The target is a putative enzyme from Alphaproteobacteria, possibly a single domain of it.

Target sequence: MQHDAITRAAGEGGASRFEDDAHVLTVRVYYEDTDAGGVVYYANYLKYAERARSAMLRLGGWENGRLTRGEYPGQDGGVMFVMRAFAVDYRRSAVLDDLLTVRTRVTRIKGATLEMAQTVMRGDEILVEAQAKLACVSATSLRPARIPEALRADLAARMR

Starting nanobody binder, numbered sequentially along the chain: QVQLQESGGGLVQAGGSLRLSCAASGSISPINAMGWYRQAPGKQRELLASINNYGRTGYADSVKDRFTISRDNAKNTVYLQINSLKPEDTAVYYCNSVNLLPNGFTDDYWGQGTQVTVSS

Every structure and every effect on binding described here comes from computation, not experiment.

Does A33→E/F105→L in the binder damage binding to the target?

Prediction: It does, severely. Originally, A33 in CDR1 rests against the target's S141 and L142, while F105 in CDR3 lies along its M83, R84 and A85. The variant cannot be placed reliably. A charge beside leucine or the loss of a broad aromatic ring could be responsible, but this step cannot separate them.

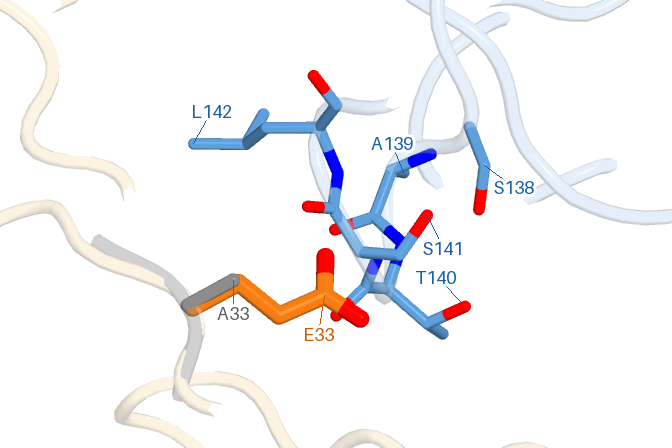
A33→E overlaid on the earlier pose near target S141 and L142, with the old side chain gray, the new one orange and target residues blue. Here and below, any dashes link polar atoms that lie close in one sampled model; the description keeps to bonds found in a majority of the models.

Is binding preserved, improved, or reduced following A33→V alone?

Prediction: Greatly reduced. Valine adds only two methyl groups beside the target's S141 and L142, yet no dependable pose emerges. There may be little spare room as this parent sequence sits on the target.

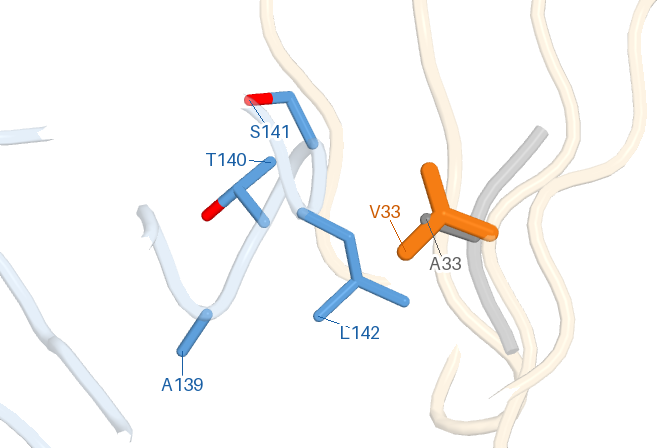
A33→V beside target T140, S141 and L142.

In what direction, if any, would R56→V/F105→L move binding?

Prediction: Downward. R56 in CDR2 only grazes the target's T68, R69 and T140, whereas F105 covers its M83–A85 strand. The variant's position is uncertain. F105→L has now appeared in two losses, which casts suspicion on it without isolating it.

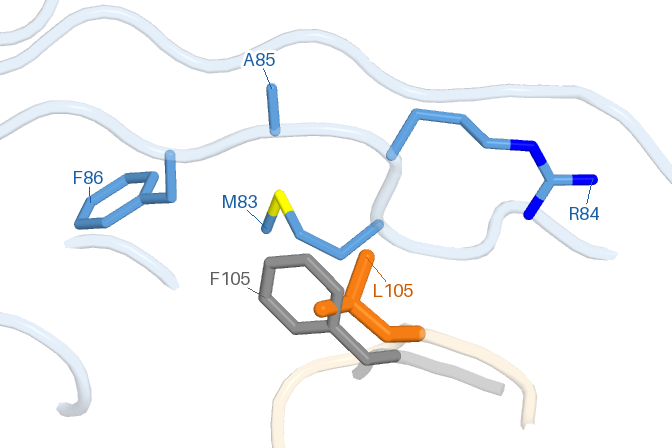
F105→L overlaid on the earlier pose, along target M83 to F86.

Is the N96→S/L100→A variant a gain or a loss for binding?

Prediction: Seemingly a large loss. Both mutations shorten CDR3 side chains: N96 hydrogen-bonds to the target's R143, and L100 leans on its V82. With no reliable complex to inspect, either lost polar reach or lost hydrophobic contact could be the cause.

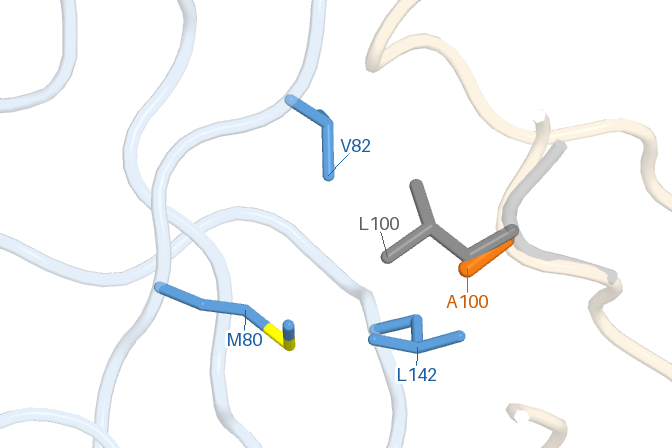
L100→A overlaid on the earlier pose, near target M80, V82 and L142.

Does N32→I leave the binder's affinity intact?

Prediction: No, modelled affinity drops sharply, and the pose becomes uncertain. N32 in CDR1 only brushes the target's L142, so its contacts do not explain the result. Perhaps the branched isoleucine disturbs the loop's shape.

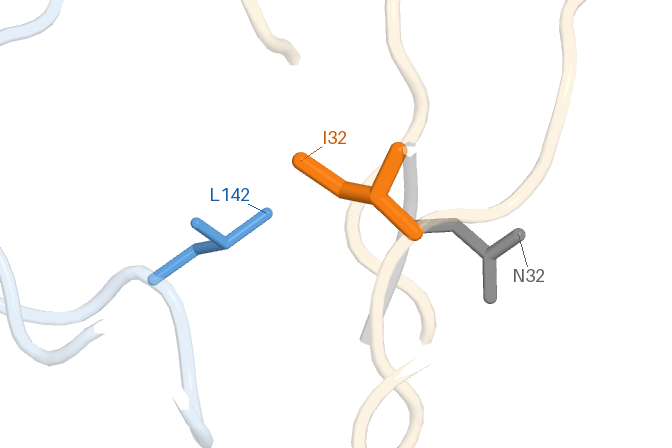
N32→I overlaid on the earlier pose, near target L142.

Should I31→L/G104→R be considered a gain-of-binding variant?

Prediction: No, it loses binding and has no trustworthy placement. I31 in CDR1 makes no consistent target contact, but G104 in CDR3 forms a backbone-to-backbone hydrogen bond with the target's M83. Arginine might obstruct that close approach, although I31→L cannot be excluded.

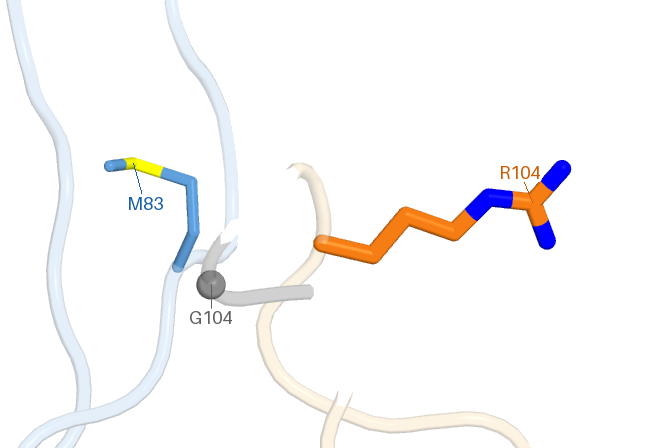
G104→R overlaid on the earlier pose, next to target M83.

Does D108→L damage binding?

Prediction: It does; binding suffers. D108 in CDR3 forms a salt bridge with the target's R143, which uncharged leucine cannot reproduce. The variant finds no convincing pose, suggesting that the charge pair helps anchor this parent sequence.

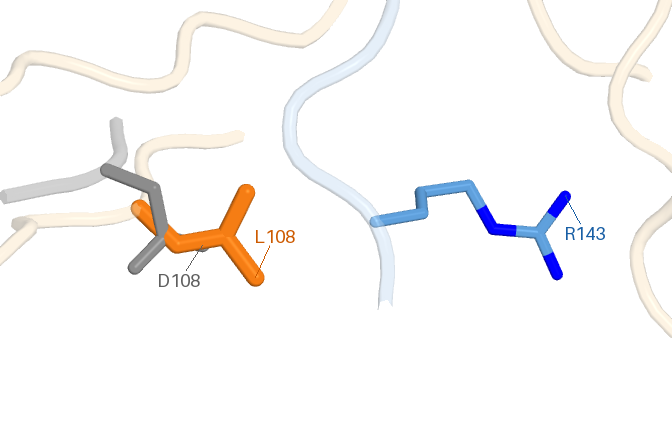
D108→L near target R143.

Is binding preserved, improved, or reduced following R56→L?

Prediction: Improved. Where arginine skims the target's T68, R69 and T140, leucine settles against T140. The binder's S50 gains a hydrogen bond to the T140 backbone, while its N52 loses contact with that threonine. Closer packing and the removal of a positive charge near target R69 may both help. This variant becomes the parent sequence.

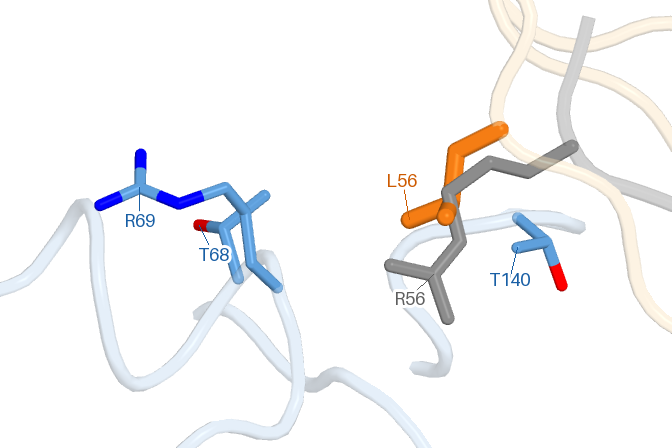
R56→L among target T68, R69 and T140.

Which way, if any, would G104→M/D108→Q move binding?

Prediction: Steeply downward, leaving the complex unresolved. Methionine adds bulk where the binder's backbone meets target M83, and glutamine, though polar, lacks the charge for a salt bridge with target R143. Both positions figure in earlier losses, and either could matter here.

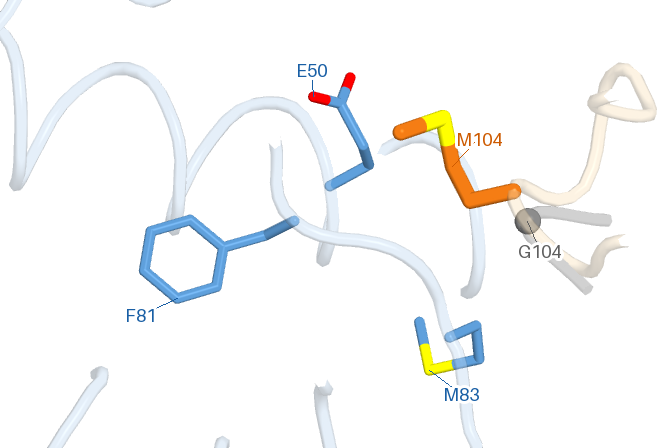
G104→M near target E50, F81 and M83.

Would you call N103→T a gain or a loss for binding?

Prediction: Seemingly neither. Asparagine at this CDR3 position hardly reaches the target's M83, while threonine meets its helix residue L46. The binder's F105 also picks up target L46 and F86. These extra contacts bring no clear benefit, so the parent sequence stays.

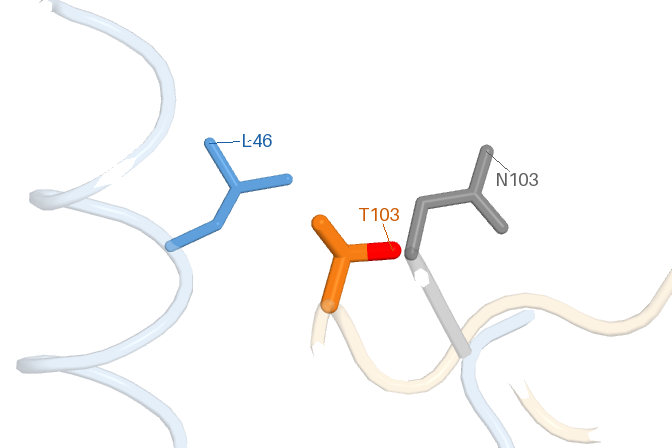
N103→T beside target L46.

Does L56→I/L100→E leave affinity intact?

Prediction: No, computed affinity falls steeply, and no pose is credible. The binder's L56 sits against target T140 and its L100 against target V82. Isoleucine moves the branch closer to the backbone, while glutamate brings charge to a nonpolar contact. The latter looks more disruptive, but neither is tested alone.

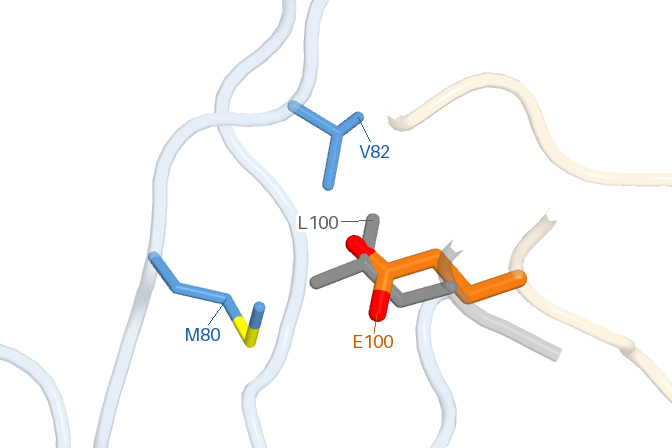
L100→E near target M80 and V82.

Should N103→T/T106→L count as a gain-of-binding variant?

Prediction: Yes, it gains binding. T106 in CDR3 touches the target's V82, and leucine spans both V82 and L142. T103, like the asparagine before it, only grazes target M83. The binder's N52 regains contact with target T140, while its S50 loses hydrogen bonds there. Since N103→T alone is neutral, the gain probably comes from leucine joining two hydrophobic residues. Both mutations enter the parent sequence.

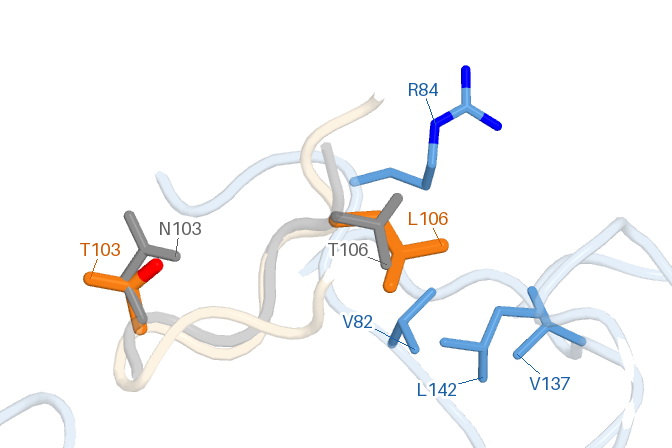
T106→L and N103→T, with target V82, R84, V137 and L142.

Does A33→V damage binding in this parent sequence?

Prediction: It doesn't; binding improves. Alanine touches the target's S141 and L142, whereas valine keeps only L142, and the pose shifts. The binder's Y54 now lies against target T68 and hydrogen-bonds to R69, and its S50 again bonds to the target's T140 backbone. Three binder–target contacts go: the Y37–R143 hydrogen bond and the S50–S141 and N52–T140 packing.

The same mutation is a large predicted loss in the second step, so the changes since then at binder positions 56, 103 and 106 presumably allow a placement that accommodates valine. It is carried forward.

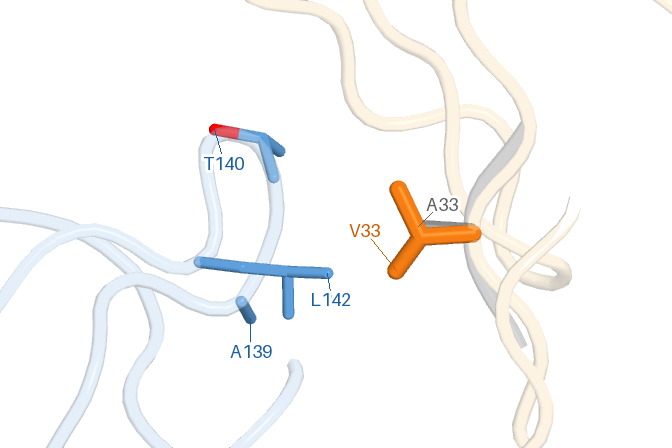
A33→V near target A139, T140 and L142, with the old binder overlaid on the new pose.

Is binding preserved, improved, or reduced following T103→M?

Prediction: Greatly reduced. In the current pose, T103 nestles against the target's L46, and its backbone hydrogen-bonds to target R53. The methionine variant cannot be positioned with confidence. As asparagine and threonine are both tolerated, the longer side chain may crowd the target's helix.

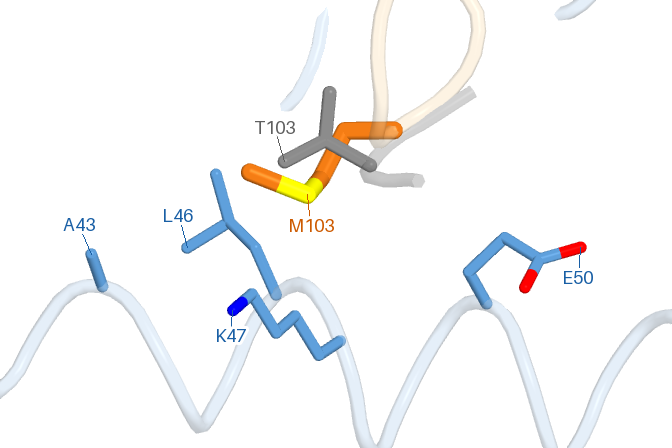
T103→M near target A43, L46, K47 and E50.

In what direction, if any, would G58→Y move binding?

Prediction: Upward. G58 in CDR2 has no side chain and scarcely meets the target's T140. Tyrosine lies across T140 and S141 and hydrogen-bonds to target R143, although the binder's F105 loses touch with target L46. The ring probably fills unused space while its hydroxyl gives the arginine a partner. This mutation is kept.

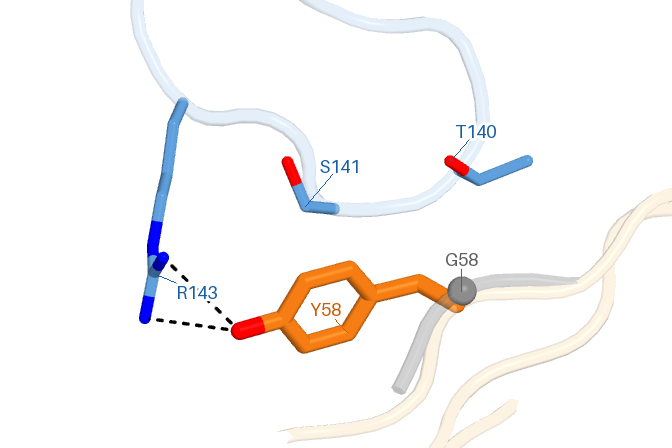
G58→Y beside target T140, S141 and R143.

The best design overall carries A33→V/R56→L/G58→Y/N103→T/T106→L. It is predicted to bind far better than the starting binder, with a confidently modelled interface.

Final sequence: QVQLQESGGGLVQAGGSLRLSCAASGSISPINVMGWYRQAPGKQRELLASINNYGLTYYADSVKDRFTISRDNAKNTVYLQINSLKPEDTAVYYCNSVNLLPTGFLDDYWGQGTQVTVSS

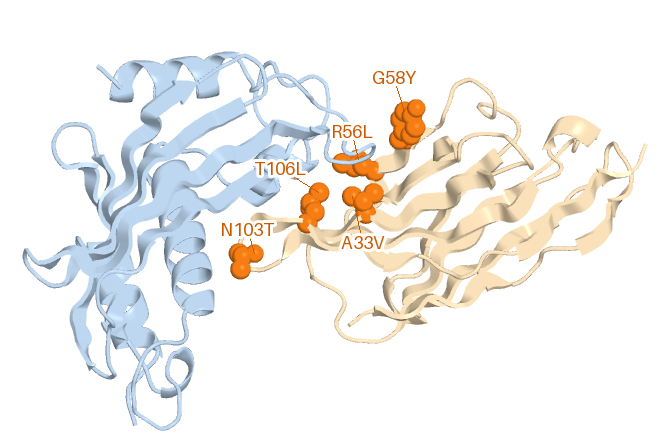
The final complex, with the target pale blue, the binder pale orange and side chains that differ from the start as orange spheres.

On the target's A139–R143 loop, the predictions favor hydrophobic contact combined with hydrogen bonds. The binder's V33 and V98 meet target L142, its S50 and N52 bond to the backbone of T140 and A139, and its Y58 covers the loop and reaches R143. Nearby, the binder's aromatic Y54 engages target T68 and R69, and its nonpolar L56 ends up against R69.

Along the target's V82–F86 strand, they favor glycine at binder position 104 for backbone pairing with M83, an aromatic F105 over M83, A85 and F86, and a hydrophobic L106 on V82. Against the adjoining helix, compact side chains fit: the binder's P102 meets target K47, and its T103 meets L46 and bonds through its backbone to R53.

The predictions argue against isoleucine at binder position 32, methionine at 103 and removing the charge at 108, although the D108 salt bridge is not among the final contacts. Bulk at 104, leucine at 105, serine at 96, glutamate at 33, and alanine or glutamate at 100 are also suspect, though tested only in pairs. Valine at 33 is favored only once other mutations are in place, so a residue's predicted value depends on the binder around it.